Substitutions in a nanobody modelled against a halobacterial acetyltransferase

The target is a GNAT family acetyltransferase from Halobacteria, possibly one domain of a longer protein.

Target sequence: MTDLLESSSLSVRRVEQADAPALATLYRRAYQTAADEGFPSNMVDIEADTVSSWLERDATTILAETEADTPIGTARLLEERDVPYAERLAVDPDWQGQGIGAQLMDQLESIAQEKGYDRVQLSTYTGHPFLLEWYRNRGYERTETREVADRPYDMCSMEKPL

The site combines a helical face, running from target Gln103 to Lys115, with strand residues Leu10 to Arg14, Thr60, Ile62 and Ala64, and part of the N-terminus. The binder is a 125-residue nanobody.

Starting design: QVQLVESGGGSVQAGGSLRLSCAASGRGVLFAVRAWFRQAPGKERENVAVIRVILETTYYAESVKGRFTISRDNAKNTVYLQMNSLKPEDTAVYYCAANTKPSRYPGEPEAYDYWGQGTQVTVSS

Co-folded model of the target and the binder:
Amino acid sequence: MTDLLESSSLSVRRVEQADAPALATLYRRAYQTAADEGFPSNMVDIEADTVSSWLERDATTILAETEADTPIGTARLLEERDVPYAERLAVDPDWQGQGIGAQLMDQLESIAQEKGYDRVQLSTYTGHPFLLEWYRNRGYERTETREVADRPYDMCSMEKPL
Amino acid sequence: QVQLVESGGGSVQAGGSLRLSCAASGRGVLFAVRAWFRQAPGKERENVAVIRVILETTYYAESVKGRFTISRDNAKNTVYLQMNSLKPEDTAVYYCAANTKPSRYPGEPEAYDYWGQGTQVTVSS
Repeated sequence: MTDLLESSSLSVRRVEQADAPALATLYRRAYQTAADEGFPSNMVDIEADTVSSWLERDATTILAETEADTPIGTARLLEERDVPYAERLAVDPDWQGQGIGAQLMDQLESIAQEKGYDRVQLSTYTGHPFLLEWYRNRGYERTETREVADRPYDMCSMEKPL
Repeated sequence: QVQLVESGGGSVQAGGSLRLSCAASGRGVLFAVRAWFRQAPGKERENVAVIRVILETTYYAESVKGRFTISRDNAKNTVYLQMNSLKPEDTAVYYCAANTKPSRYPGEPEAYDYWGQGTQVTVSS
């Protein structure tokens, strides 16, 4: 018997409303890691109904999956304003460190460019040990720092021209 | 290791139809763009069709517009090329291609790092 366990392929697609429960599970798992590192948020308890409401907004949300339809990563591009906003980048803890996050960001930036936007905005933790530099290396520049109410950390706004 | 495998090639009379498939396999790679190219004997490889994975926007060479349709099946990580109203001029080896980052110029072969082995399509009079 040939062992095919290592031959799984990955795919990415737009999410549908039916994906809300799977997305909620993925967000809870991924954000628990961030909370353990000092960046707590309500995402550790996010419910499927809340995710479902997000999917009705003017946004493009994408999901990366294995061949077995196991969700491993997600990101979304909020398009309710003139400058789209990348948010909710999450990679399952078992898949982190393998470049999935970078590939998801590449997808969002490509989507924004194809839709004719001339830049993308996002926010990240100012005190995170590597994320600020990671986004800088992707071409994002810091624009301002914002306090997050009731949190032990601040957020940094960043922007990348396309 | 990423592999692209074409299937569905063959011989058909002019006016006929064929559907090509390209299955992708491999770990750790998310394709952003999929494409079909073709190469006739003595000619350079030319783009036939492109599909962007998420937005599903498509592009077709003028010579095939209206006759060929590129599509994909998310669940199988597979792209298809439906070729209708085939002409002898469509005779070529057809290659599928993919990349993880979209290119500004997706009709150029240099935009693609991943290629299949090719499948022969022959259209007789």

Numbering is sequential along each chain and follows no antibody scheme. All structures and outcomes here are computed, and none is measured. Each mutant is built on and compared with the current lead, initially the starting design. Substitutions always refer to the binder.

1. R34M/R52F leaves predicted affinity about the same, and the lead stands. Position 34 in CDR1 has no steady contact with the target as either Arg or Met. In CDR2, Phe52 rests against target Glu114 as Arg52 does, but cannot form its salt bridge. That charge pair therefore seems dispensable, at least alongside Met34.

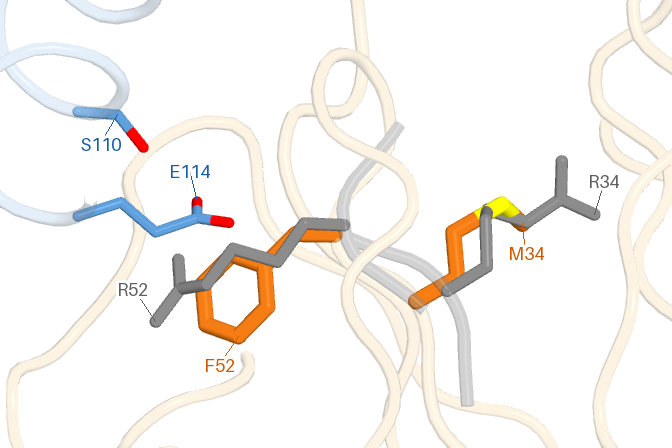
R52F and R34M with target Ser110 and Glu114; in close-ups, old side chains are gray, new ones orange and target residues blue. In every panel, a dashed line is a polar contact in that particular model; only those that persist from model to model count as bonds in the text.

2. With G26H/L30R in CDR1, the modelled interface deteriorates sharply, and no reliable binding arrangement emerges. In the lead, binder Gly26 only grazes target Ser7 to Leu10, whereas binder Leu30 nestles among target Leu10, Ser11, Ala64, Gln103 and Leu104. A long, charged Arg plausibly fits this largely nonpolar pocket poorly, though His26 may share the blame.

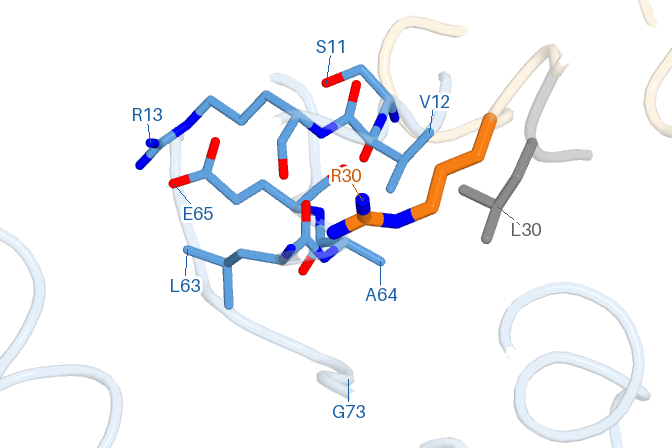
L30R, laid onto the earlier design's pose, with target Ser11, Val12, Arg13, Ala64 and Glu65.

3. G28M/T100L is expected to reduce affinity. Met28 in CDR1 keeps the backbone hydrogen bond to target Gln103 and adds contact with target Leu5, Trp95, Gln98 and Ile100, while binder Arg27 loses its contact with Trp95. Position 100 in CDR3 only brushes target Gln103 before and after. Binder Leu30 also gains contacts, so the loss has no clear structural explanation.

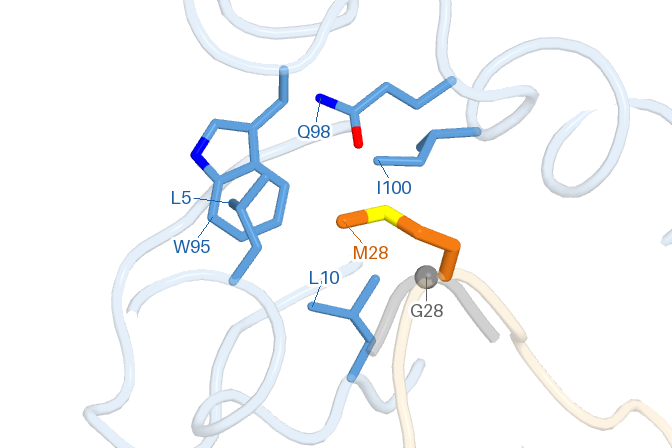
G28M with target Leu5, Leu10, Trp95, Gln98 and Ile100.

4. The CDR2 mutant R52F/L55E is predicted to bind more weakly. Binder Leu55 lies against target Ile111, Glu114 and Lys115. Glu55 keeps only Glu114 from that set and forms a salt bridge with target Arg14, while Phe52 again gives up the bridge to Glu114. Since mutant 1 tolerates Phe52, the likelier cost is replacing a nonpolar side chain with an acid beside an acidic target residue.

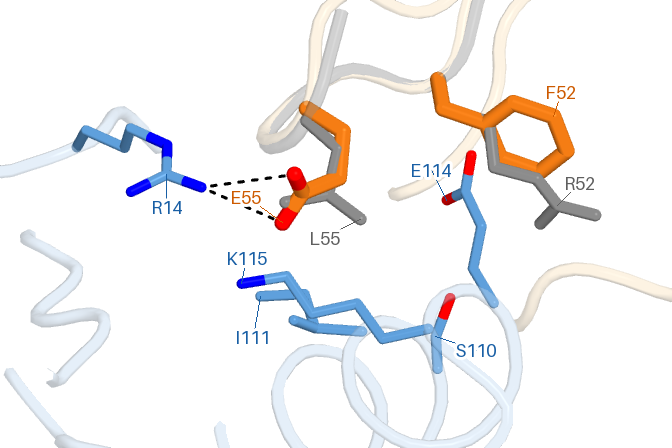
L55E and R52F with target Arg14, Ile111, Glu114 and Lys115.

5. Predicted affinity is far lower for L30N/F31M, which yields no trustworthy model of the complex. Asn30 is close to Leu in size but polar, probably a poor match for the pocket around target Leu10 and Ala64. The neighbouring CDR1 residue, Phe31, bonds to target Gln107 through its backbone, though its side chain could help shape the loop. The two effects cannot be separated.

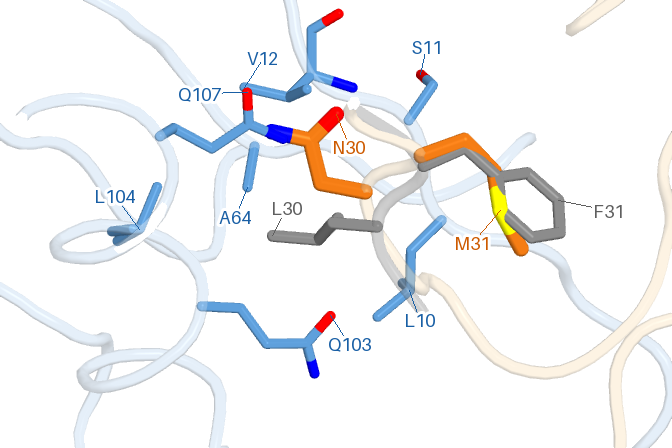
L30N and F31M, laid onto the earlier design's pose, with target Leu10, Val12, Ala64, Gln103 and Gln107.

6. P102S makes the modelled interaction much stronger, and this mutant becomes the current lead. Pro102 in CDR3 simply rests on target Ser110. Ser102 keeps that contact, makes backbone hydrogen bonds to target Ser110 and Gln113, and both touches and hydrogen-bonds to Glu114. Serine supplies a hydroxyl and a backbone NH that proline lacks, which likely suits this polar end of the helix. Elsewhere, binder Arg27 shifts from target Trp95 to Leu5 and Glu6, binder Leu30 trades target Leu104 for Val12, and binder Leu55 leaves Ile111.

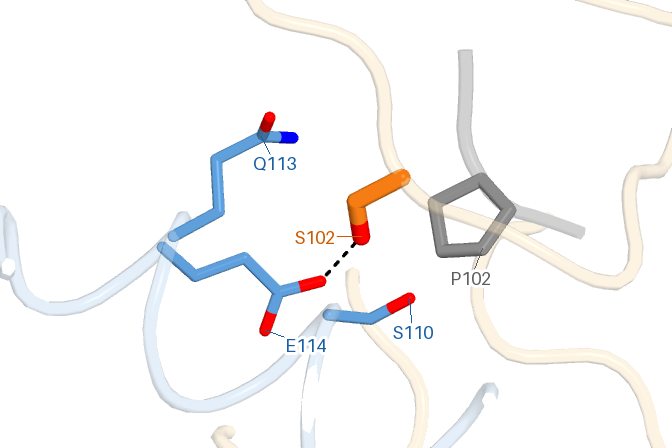
P102S with target Ser110, Gln113 and Glu114.

7. For L30I/R52F, predicted affinity is lower. Ile30 still reaches target Leu10, Val12 and Gln103, but loses Ser11, Ala64 and the backbone hydrogen bond to Gln107 that Leu30 makes in this lead. Position 52 changes little, since Arg52 now touches target Glu114 without a salt bridge, as does Phe52. The pocket may need leucine's shape, with its branch farther from the backbone, although the pairing leaves this uncertain.

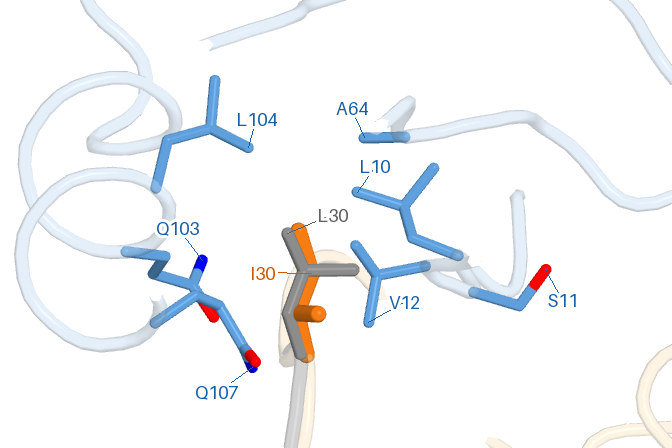
L30I with target Leu10, Ser11, Val12, Ala64, Gln103 and Gln107.

8. The modelled interface deteriorates markedly with L30S/S103R. Ser30 hydrogen-bonds to target Gln103 and Gln107, but of the former packing partners only Val12 remains. Binder Arg27 and framework Asn77 also lose contacts near the target's N-terminus. Position 103 in CDR3 hardly meets target Gln113 as either Ser or Arg, so the underfilled pocket is the more probable cause.

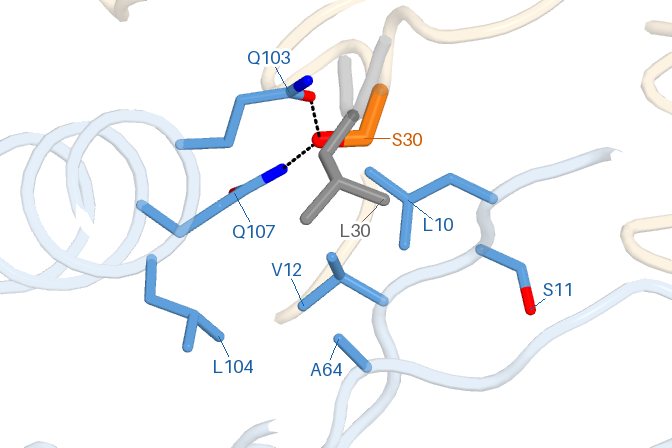
L30S with target Leu10, Val12, Ala64, Gln103 and Gln107.

9. V29R/S102H is expected to reduce affinity greatly. Position 29 in CDR1 stays at the fringe of target Leu10 and Gln103. His102 retains the contact and backbone bond with target Ser110 but loses Gln113 and Glu114. Binder Arg27 gains a salt bridge to target Asp3, evidently too little to compensate. The imidazole may be too bulky for serine's place, though Arg29 could contribute.

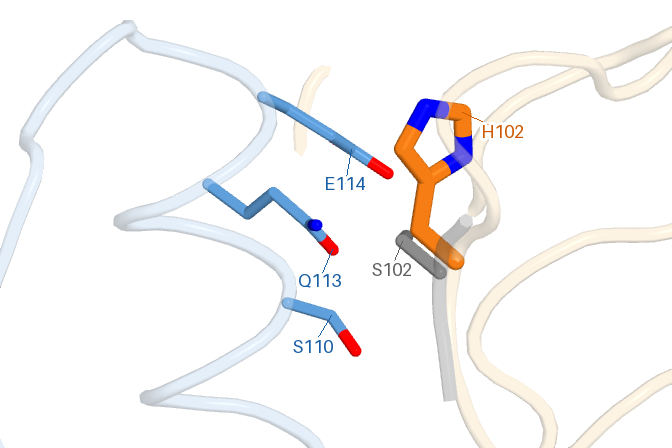
S102H with target Ser110, Gln113 and Glu114.

10. R27I makes the modelled interaction weaker. Arg27 in CDR1 lies along target Leu5 and Glu6, whereas Ile27 merely skims Ser7. Binder Ile54 also loses contact with target Arg14. A long, flexible, basic side chain appears better suited to the target's acidic N-terminus than a short, branched one.

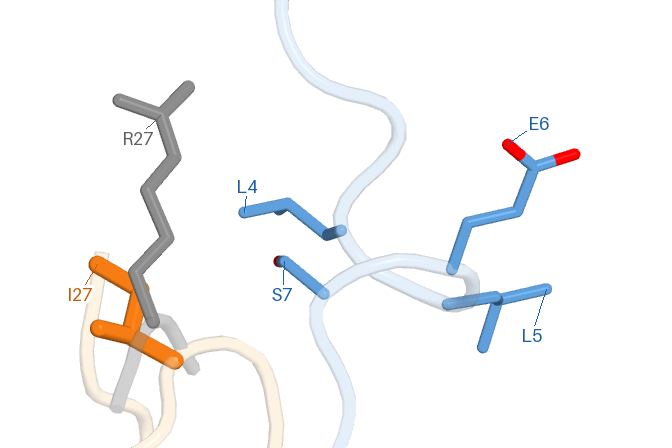
R27I with target Leu4, Leu5, Glu6 and Ser7.

11. The I54L mutant is predicted to bind more weakly. Ile54 in CDR2 sits between strand and helix, against target Val12, Arg13, Arg14, Ile62 and Ile111. Leu54 swaps packing on Arg14 for a backbone hydrogen bond to it and also reaches Gln107. The contacts alone do not explain the decline, but branching next to the backbone may fit better here.

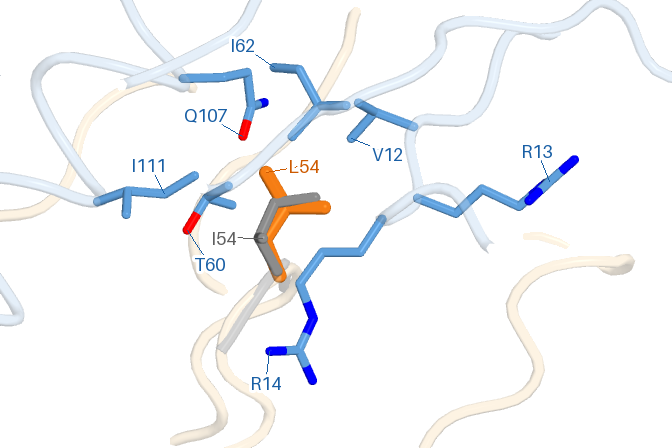
I54L with target Val12, Arg13, Arg14, Ile62, Gln107 and Ile111.

12. Predicted affinity is much lower with A32L. Ala32 in CDR1 is only lightly in touch with target Gln107, Ser110 and Glu114. Leu32 presses on Gln107, and binder Phe31 loses its backbone bond to that residue. Binder Ser102 also loses its packing on target Ser110 and its backbone bond to Gln113. Despite new contacts elsewhere, the extra bulk seems to wedge both loops away from the helix.

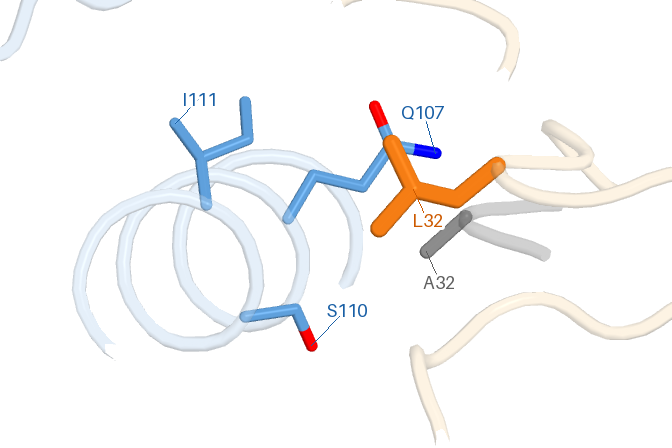
A32L with target Gln107, Ser110 and Ile111.

13. With S102R, the modelled interaction gets much weaker. Arg102 lies across target Ser110, Gln113 and Glu114 and hydrogen-bonds to Gln113, but serine's backbone bonds and its bond to Glu114 disappear. No salt bridge replaces them. Binder Arg104 also loses its hydrogen bond to the backbone of target Leu162. As with histidine, a large side chain probably keeps CDR3 from seating closely.

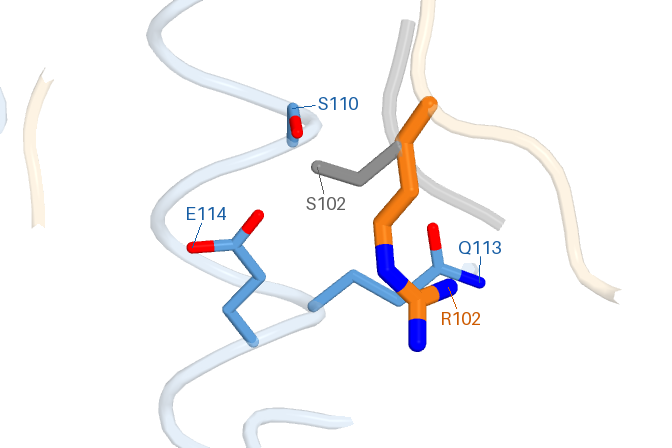
S102R with target Ser110, Gln113 and Glu114.

14. R27G/S102R is expected to reduce affinity, though less than S102R alone. Gly27 gives up packing on target Leu5 and Glu6 but forms a backbone-to-backbone hydrogen bond with Glu6, and binder Gly26 gains a backbone bond to target Ser9. Arg102 here keeps the backbone bond to target Ser110, yet has no hydrogen bond to Gln113 or Glu114. Glycine's flexibility may let the binder partly accommodate Arg102; its effect alongside Ser102 is untested.

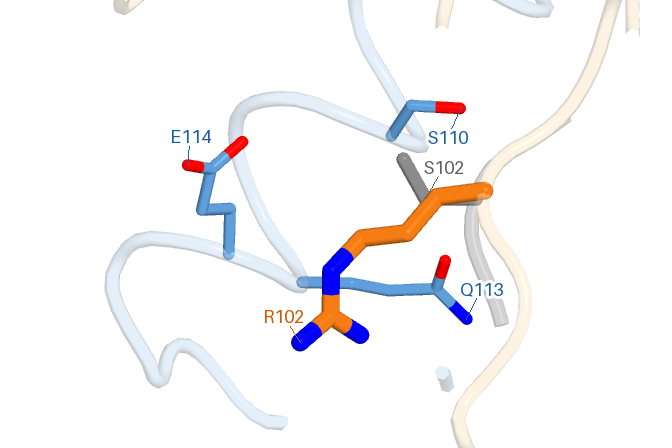
S102R with target Ser110, Gln113 and Glu114.

15. With R52F/I54V, the modelled interface improves, and the mutant becomes the current lead. Phe52 keeps the contact with target Glu114. The smaller Val54 lets go of target Arg13 but retains Val12, Arg14, Ile62 and Ile111. Binder Leu55 regains target Ile111, Ser102 trades packing on target Ser110 for a hydrogen bond to its backbone, and binder Arg104 meets target Gln113. Valine keeps isoleucine's branching and may let CDR2 settle closer. Phe52 brings no gain in its other pairings, but neither substitution is tested alone, so the credit goes to the pair.

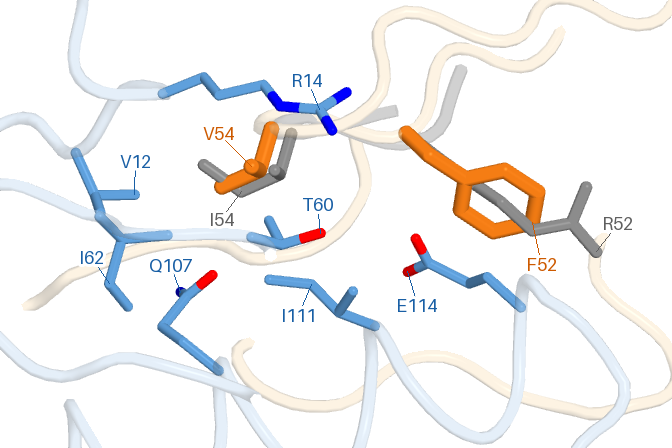
I54V and R52F with target Val12, Arg14, Ile62, Ile111 and Glu114.

The best design overall carries R52F/I54V/P102S. It has a confidently modelled interface and is predicted to bind much more tightly than the starting design.

Final design: QVQLVESGGGSVQAGGSLRLSCAASGRGVLFAVRAWFRQAPGKERENVAVIFVVLETTYYAESVKGRFTISRDNAKNTVYLQMNSLKPEDTAVYYCAANTKSSRYPGEPEAYDYWGQGTQVTVSS

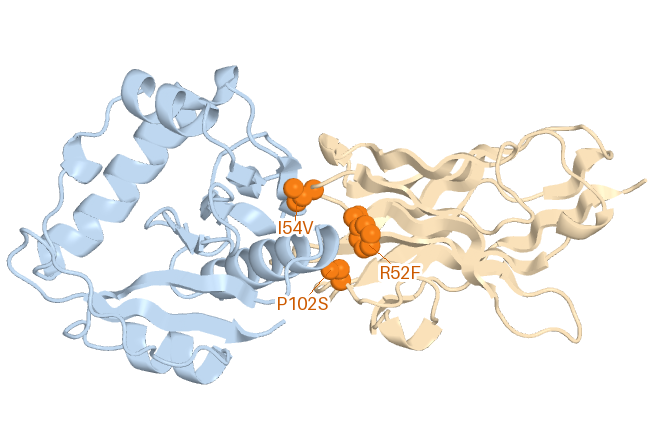
The whole final complex, with the target pale blue, the binder pale orange and side chains that differ from the start as orange spheres.

For this target, the predictions favor nonpolar side chains of the right shape between strand and helix. Binder position 30 does best as Leu, in the pocket around target Leu10 and Ala64; every mutant with Arg, Asn, Ser or Ile there fares worse, though each has a second substitution. Position 54 favors a β-branched residue against target Val12, Ile62 and Ile111, with Val plus Phe52 the best combination tried. Leu55 beside target Ile111 and Lys115 appears preferable to an acid.

Along the helix, the predictions favor small residues and close hydrogen bonding: Ser102 against target Ser110, Gln113 and Glu114, and Ala32, which seems to leave room for the backbones of binder Leu30 and Phe31 to bond to target Gln103 and Gln107. At the edge, Arg27 suits the acidic N-terminus, where it pairs with target Asp3 in the final model. They argue against bulk at binder positions 32 and 102, proline at 102, and giving up a close fit for an extra salt bridge or added contact.